# Mutating a nanobody against a Nitrososphaerota response regulator

The target is a response regulator from Nitrososphaerota, possibly a single domain of it: MATANKIRVLIIDDNEDVTEAVSDYIESIGDSCTSVNDGKQGLEVIKKEGHNYDAIILDLAMPDFSGYQVLESLKNQGLIEPNNIIIFTASSILDKDVQELMLIGIKTILPKPLSLEHLDETINRFRH

The starting nanobody, numbered sequentially rather than by an antibody scheme, is: EVQLVESGGGLVQAGGSLRLSCVASGITISFGPNAWYRQPPGNERDWVATIFSTHTAYADSVKGRFTVSRDNAKNTLYLQMNSLEPEDTATYYCWDFWDKIWGQGTLVTVSS

Predicted complex (target, then binder):
């Protein structure tokens, strides 16, 4: 049985339970997932290897180097839209901030706790 | 082929309500950013409302009167328009930010 596309996902979230759960699920359905548990390391992976991923899931609330800081660095280098960035957060986001995220090229926002249905729907849009 | 098709426009008296629909085909519009815009006669397109994941945002002129929503099972974006005013008269367009596609529009006319 031939699969049409294998989707390659990068997840950046300091919570190892979250990255393990997401990675295990994605791999169970035949796609691949790379986990990074540190914001600064995640930023470096995007800058060096972002082209290897079809989608990048980024947590905003990480210690030491937050997802907001990752986004600011990527925005300054024009690297948001080319990298298919998806925000994954439990935080409330103000309406004006949602519009800004959309305008800089964020693909969507996934709420915590993770719904597998929402994850599937989001990933499948990149199979085109 | 990827297509967005709006419907539900028409003539309505001020104070009335309409519900617009935008049916997507060839793509799934779940959780991605989708928006409604409107173009009053002789004017440029103005932003009306956005749905982005589970978040919504509205232009100040429609806050409290319009509600954007999405039905993933039907692959359809909605705009519920209440307390319509003559200034709401426009052709309403659906927009998908991921594929950068407009619908063909549906005309809403609000008479005083």
């Amino acid at each position: 049985m031939a699969t049409a596309n294998k989707i390659r996902v990068l997840i950046i979230d300091d919570n190892e339970d979250v990255t393990e759960a997401v990675s295990d699920y994605i791999e169970s359905i035949g796609d691949s997932c790379t986990s990074v548990n540190d914001g600064k390391q995640g930023l470096e992976v995007i800058k060096k290897e972002g082209h290897n991923y079809d989608a990048i899931i980024l947590d905003l609330a990480m210690p030491d180097f937050s997802g907001y800081q990752v986004l600011e660095s990527l925005k300054n280098q024009g690297l948001i839209e080319p990298n298919n960035i998806i925000i994954f957060t439990a935080s409330s986001i103000l309406d004006k901030d949602v519009q800004e995220l959309m305008l800089i090229g964020i693909k969507t926002i996934l709420p915590k706790p993770l719904s597998l249905e929402h994850l599937d729907e989001t990933i499948n849009r990149f199979r085109h | 082929e990827v297509q967005l098709v709006e419907s539900g426009g028409g003539l309505v008296q001020a104070g009335g309500s309409l519900r617009l629909s935008c049916v997507a085909s060839g793509i799934t519009i779940s959780f991605g950013p989708n928006a409604w815009y409107r173009q009053p006669p002789g004017n440029e397109r103005d932003w009306v409302a956005t749905i982005f994941s589970t978040h919504t945002a509205y232009a100040d002129s429609v806050k409290g009167r319009f509600t954007v929503s999405r039905d993933n099972a039907k692959n359809t974006l909605y705009l519920q328009m209440n307390s319509l005013e003559p200034e709401d008269t426009a052709t309403y367009y659906c927009w998908d930010f991921w594929d950068k596609i407009w619908g063909q529009g549906t005309l809403v006319t609000v008479s005083s």

All structures and binding effects described here are computer predictions, not measurements.

## Mutant 1: T56->L

The nanobody's T56, in CDR2, only grazes the target's D95. With leucine in its place, predicted binding is essentially unchanged. L56 grazes D95 too, while binder S53 stops packing against target I109. The extra hydrocarbon probably has little to bury itself against, and the starting design remains the incumbent.

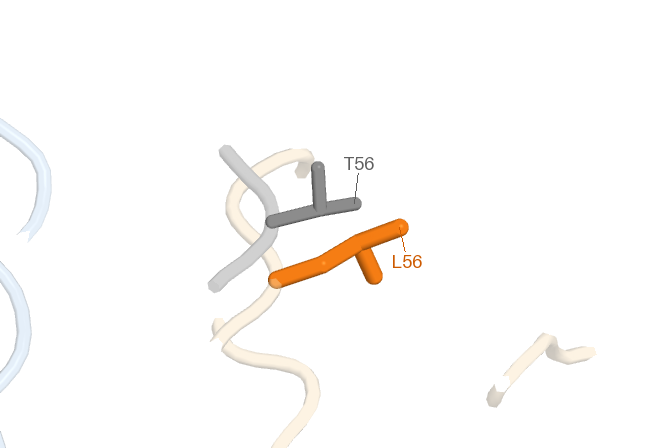
Close-up of T56->L, with the old side chain gray and the new one orange; target residues, blue in these views, are too distant to appear here. Here and below, any dashes link polar atoms that lie close in one sampled model; a bond that most other predictions lack is treated as absent in the text.

## Mutant 2: S53->R

S53, in CDR2, rests against I109 on a target strand and hydrogen-bonds to its backbone. Arginine reduces predicted binding, and the mutant cannot be placed reliably on the target. A long, charged side chain may not fit where a small hydroxyl approaches the backbone.

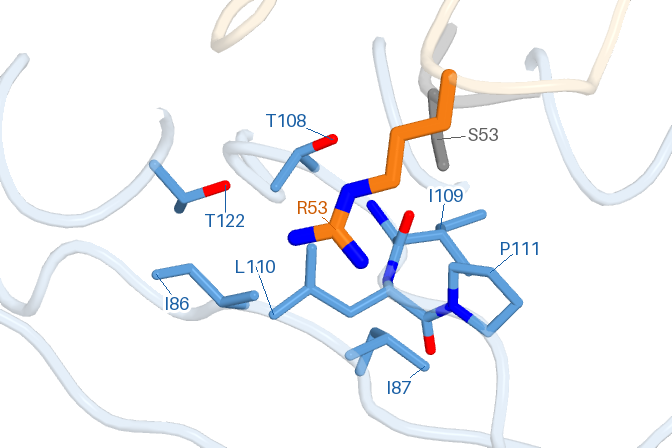
S53->R laid onto the incumbent's pose, with target residues including T108, I109, L110 and P111.

## Mutant 3: I27->M

I27, in CDR1, makes marginal contact with the target's R125. Predicted binding stays about level with methionine, whose contact is just as faint. Elsewhere, binder A57 meets target V98 and binder K63 forms a salt bridge with target D95, but these bring no clear benefit, and the mutation is not kept.

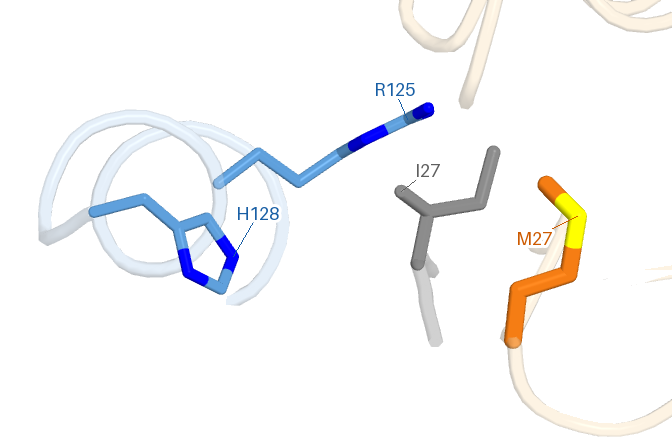
I27->M beside target R125 and H128.

## Mutant 4: S30->F and W98->E

S30, in CDR1, brushes the target's E121. W98, in CDR3, lies against the target's loop residues K107 and T108 and helix residues R125 and F126. Together the mutations reduce predicted binding and leave the pose uncertain. Losing the broad indole ring is a plausible cause, but the added bulk at position 30 could also contribute.

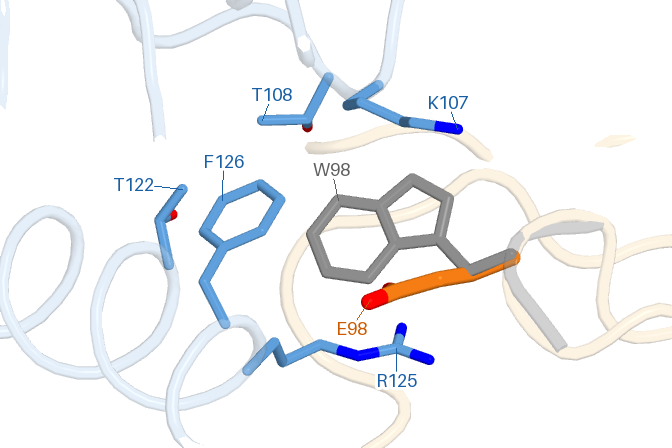
W98->E laid onto the incumbent's pose, among target K107, T108, T122, R125 and F126.

## Mutant 5: W98->Q

This time the nanobody's W98 is changed alone, trading the ring that covers target K107, T108, R125 and F126 for a neutral amide. Predicted binding is reduced, again without a dependable pose. Replacing tryptophan is therefore enough to do harm, even with no added charge. Glutamine probably offers too little flat surface.

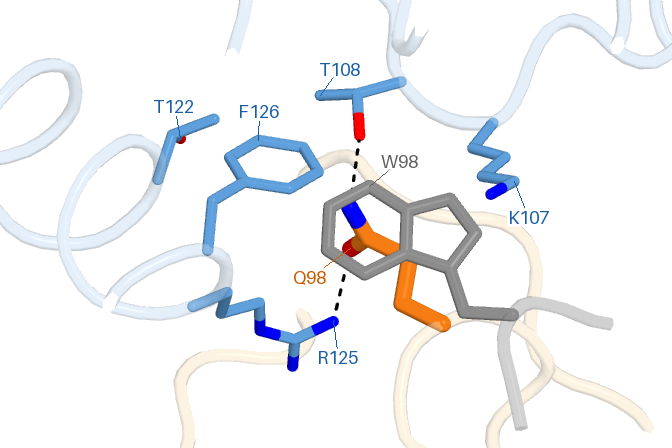
W98->Q with target K107, T108, T122, R125 and F126.

## Mutant 6: I29->V

I29, in CDR1, just reaches the target's R125, and valine is one carbon smaller. The swap leaves predicted binding much the same. V29 has no consistent contact with the target, suggesting that the original touch contributes little. The incumbent stands.

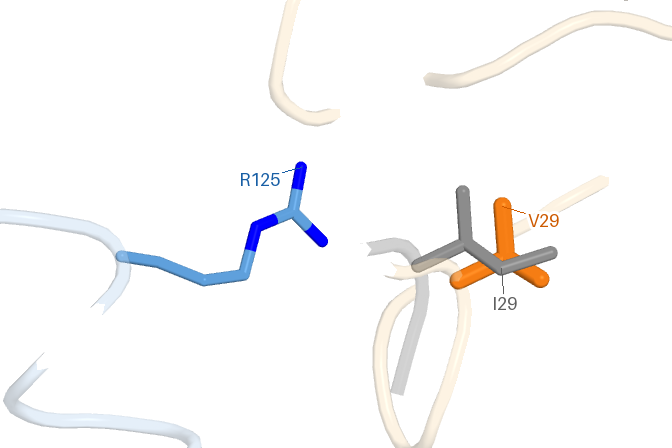
I29->V near target R125.

## Mutant 7: G32->R and W98->F

G32, in CDR1, skims target K107, T108 and R125, all of which the nanobody's W98 also contacts, along with target F126. The pair reduces predicted binding, and no trustworthy complex emerges. Arginine may be repelled by the target's positive K107 and R125, or phenylalanine may cover too little of the patch. This mutant cannot separate the two.

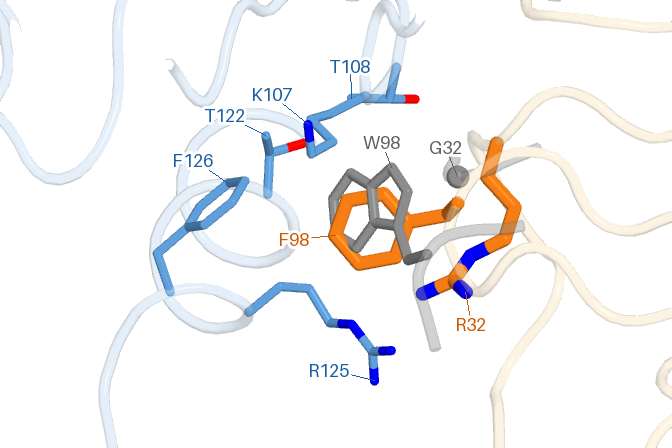
W98->F and G32->R, with target K107, T108, T122, R125 and F126.

## Mutant 8: W98->R

Arginine, long and flat at its tip, replaces the CDR3 tryptophan that sits against target K107, T108, R125 and F126. Predicted binding is reduced and the pose becomes unreliable. Length evidently cannot stand in for the ring, and a positive charge beside K107 and R125 may add to the cost.

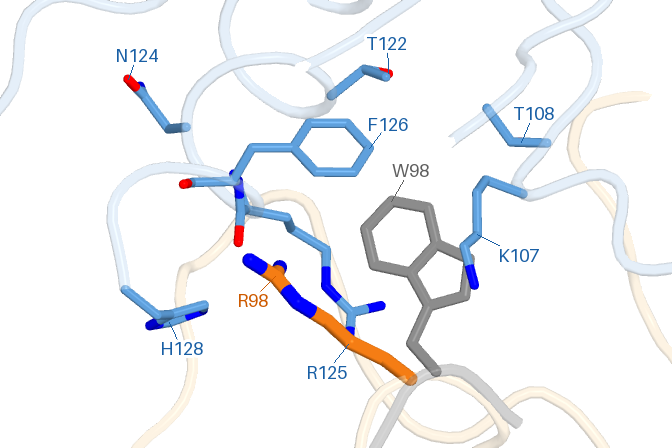
W98->R laid onto the incumbent's pose, with target residues including K107, T108, R125 and F126.

## Mutant 9: H55->I

H55, in CDR2, contacts the target's hydrophobic I93, V98 and I109. Isoleucine improves predicted binding, and this mutant becomes the incumbent.

I55 packs against target P111 instead, and contacts shift across the interface. Binder F31 reaches target E117, binder P33 meets target T108, and framework W47 hydrogen-bonds to target Q99. Backbone hydrogen bonds from binder T28 to target R125 and binder F31 to target T108 disappear, as does binder F52's contact with target L101. A nonpolar side chain probably suits this greasy surface better than imidazole, though the wider adjustment may matter too.

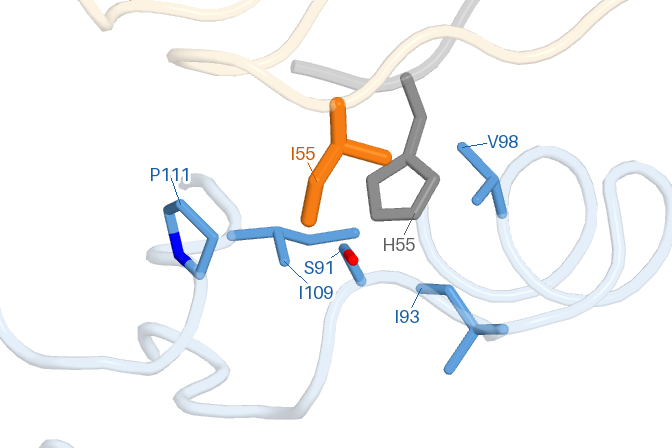
H55->I among target S91, I93, V98, I109 and P111.

## Mutant 10: D99->N

The nanobody's D99, in CDR3, forms a salt bridge with the target's R125. Asparagine has nearly the same shape but no charge. Predicted binding is sharply reduced, and the mutant finds no convincing pose. Because the shape changes so little, the lost negative charge is the likely cause.

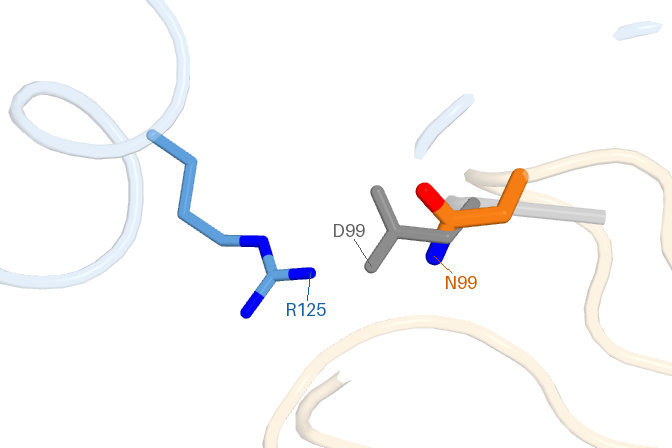
D99->N opposite target R125.

## Mutant 11: F31->Y

F31, in CDR1, lies along E117, H118 and E121 of a target helix. Adding a hydroxyl to its ring leaves predicted binding roughly unchanged. Y31 preserves the packing and hydrogen-bonds to E117. Among backbone hydrogen bonds, binder T28 regains the one to target R125, while binder Y58 loses one to target D95. An exposed hydrogen bond may gain little over bonding to water, and the incumbent keeps F31.

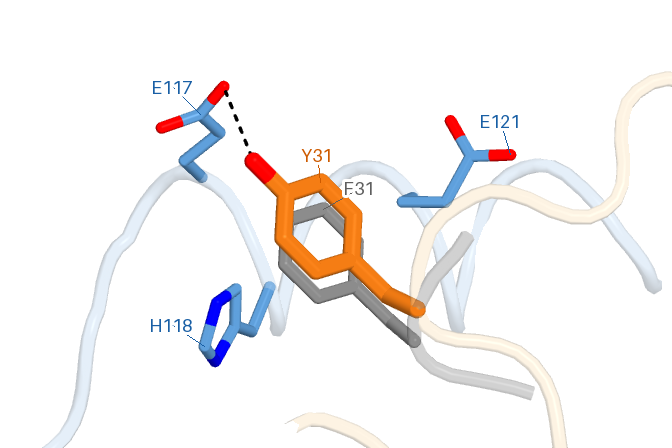
F31->Y against target E117, H118 and E121.

## Mutant 12: G32->D and S53->T

In the incumbent, G32 of CDR1 lightly touches target R125, while S53 of CDR2 rests on target P111 and hydrogen-bonds to target H118. Predicted binding is improved, and both mutations are carried forward.

D32 makes a salt bridge with R125, and T53 packs against H118 in place of the hydrogen bond. Another carboxylate near the arginine is an appealing explanation, but threonine's methyl group may help as well, and neither mutation is tested alone.

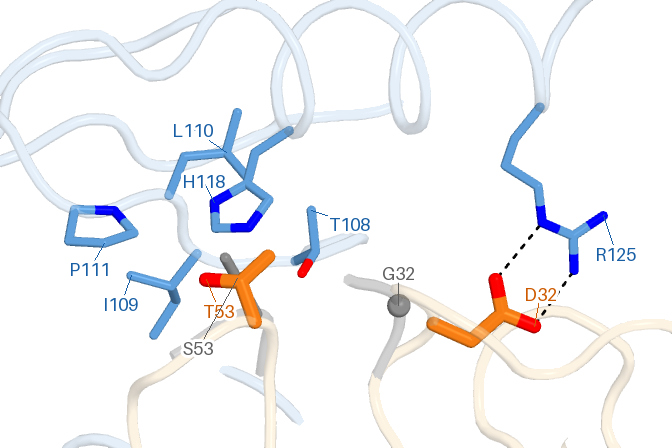
S53->T and G32->D, with target residues including I109, P111, H118 and R125.

## Mutant 13: T54->L

T54, in CDR2, sits at the fringe of target P111 and H118. With leucine, predicted binding is reduced. L54 actually packs more closely on H118, so the contacts do not explain the loss. Threonine stays.

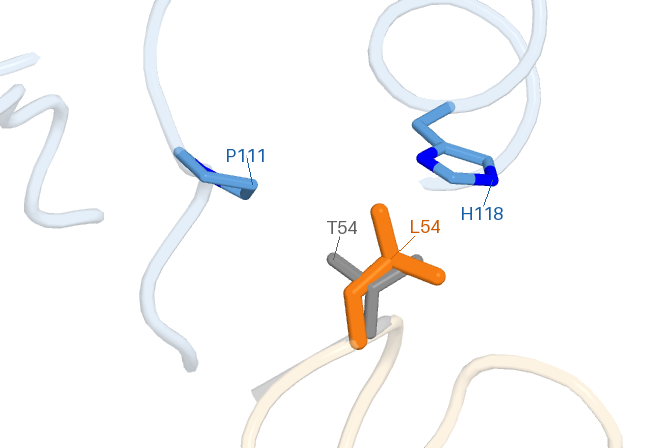
T54->L beside target P111 and H118.

## Mutant 14: F31->K

Lysine replaces the CDR1 ring that spans target E117, H118 and E121, bringing a positive charge near the glutamates. The result is a large reduction in predicted binding. K31 packs only against E121 and forms no salt bridge. Given that tyrosine is tolerated, this stretch of helix seems to reward aromatic coverage more than an opposite charge.

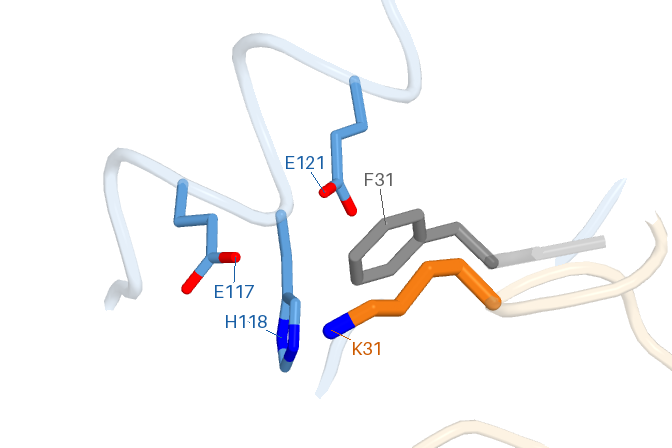
F31->K with target E117, H118 and E121.

## Mutant 15: W98->Y

The nanobody's W98 still covers target K107, T108, R125 and F126, and tyrosine offers a smaller aromatic ring. Predicted binding is greatly reduced, with no well-defined pose. Aromatic character alone appears insufficient. Every replacement tried here is consistent with a need for the size and shape of the indole.

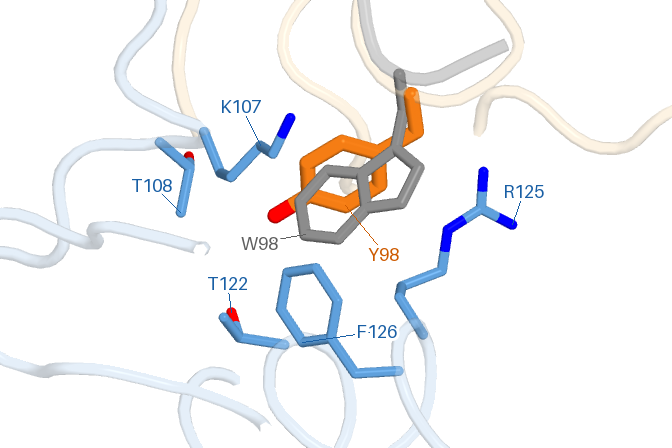
W98->Y among target K107, T108, T122, R125 and F126.

## Mutant 16: F31->N and A57->N

Asparagine replaces both F31 of CDR1, which lies on target E117, H118 and E121, and A57 of CDR2, which nestles against target D95 and V98. This strongly reduces predicted binding and leaves the complex ill-defined. Losing the ring fits the lysine result, but a larger polar group at position 57 might also crowd the target.

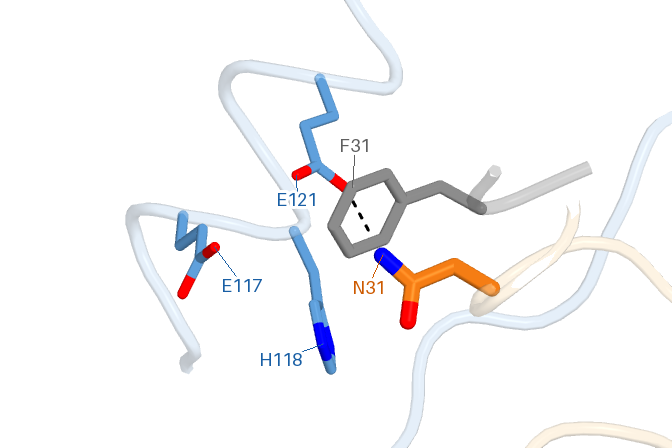
F31->N with target E117, H118 and E121.

## Mutant 17: T53->S and T56->P

Within CDR2, T53 packs against target H118 and T56 grazes target D95. Restoring serine and introducing proline reduces predicted binding. S53 only brushes target T108, I109, P111 and H118, P56 still grazes D95, and binder I55 loses its hold on target P111. The missing methyl group, proline's constraint on the backbone, or both may unsettle the loop.

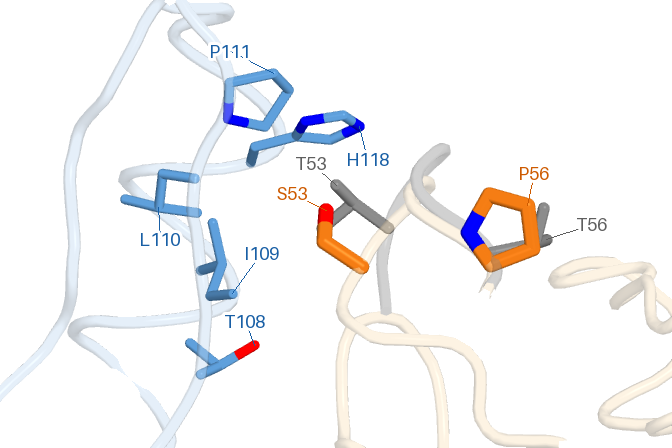
T53->S and T56->P, with target T108, I109, L110, P111 and H118.

## Mutant 18: D99->E

Glutamate lengthens the CDR3 side chain that pairs with target R125. Predicted binding is about the same, and E99 retains the salt bridge. Set beside the asparagine mutant, this suggests that charge matters more than exact reach. The incumbent keeps D99.

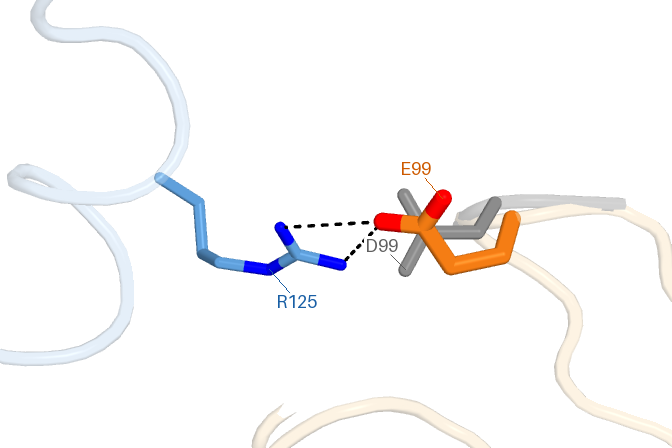
D99->E opposite target R125.

## Mutant 19: F52->V

F52, in CDR2, is packed against V98 and M102 of a target helix and against the target's T108 and I109. The much smaller valine greatly improves predicted binding, making this mutant the incumbent.

V52 gives up V98 but keeps the other contacts. Binder T50 now hydrogen-bonds to target Q99, while binder T53 hydrogen-bonds to the backbone of target I109 and packs on target P111. The phenyl ring may have been propping the surfaces apart, so that removing it lets neighboring residues settle in.

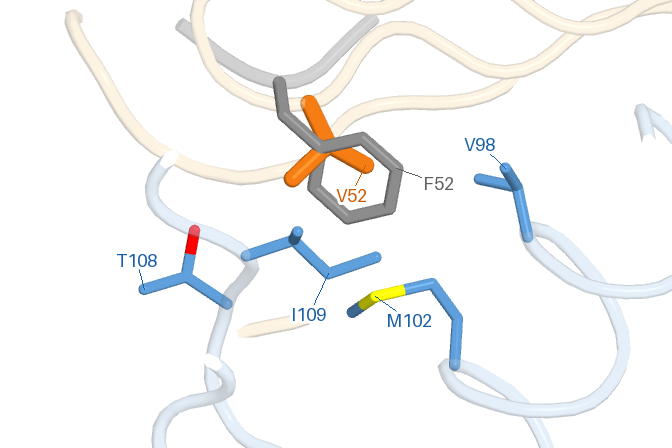
F52->V among target V98, M102, T108 and I109.

## What the predictions favor

The best design carries G32->D, F52->V, S53->T and H55->I. Its modelled interface is confident, and its predicted binding is greatly improved over the start.

Its sequence is: EVQLVESGGGLVQAGGSLRLSCVASGITISFDPNAWYRQPPGNERDWVATIVTTITAYADSVKGRFTVSRDNAKNTLYLQMNSLEPEDTATYYCWDFWDKIWGQGTLVTVSS

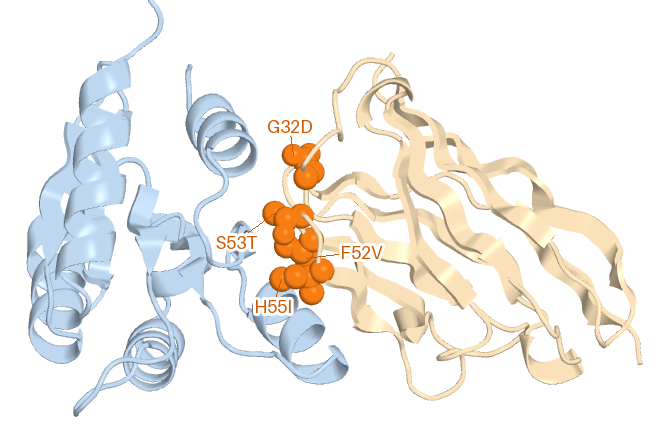
The whole final complex, with the target pale blue, the nanobody pale orange and the side chains that differ from the start as orange spheres.

Around the target's R125, the predictions favor tryptophan at binder position 98, reaching from K107 and T108 to F126, and either aspartate or glutamate at binder position 99. Binder D32 also pairs with R125, although its benefit cannot be separated from that of binder T53. Along target E117, H118 and E121, they favor phenylalanine or tyrosine at binder position 31.

On the target surface formed by V98, M102, I109 and P111, they favor compact, branched side chains in CDR2: valine at 52, isoleucine at 55 and probably threonine at 53, whose hydroxyl can reach the I109 backbone. The final model also has binder Y37, W47 and T50 hydrogen-bonding to target Q99, binder K63 pairing with target D95, and binder K100 pairing with target E81, but no mutant tests these directly.

The conservative or hydrophobic swaps tried singly at binder positions 27, 29 and 56 make little predicted difference. The predictions argue against replacing the binder's W98, neutralizing position 99, removing the ring at 31, or placing bulky side chains at 52, 53 or 54, where more contact need not mean a better fit.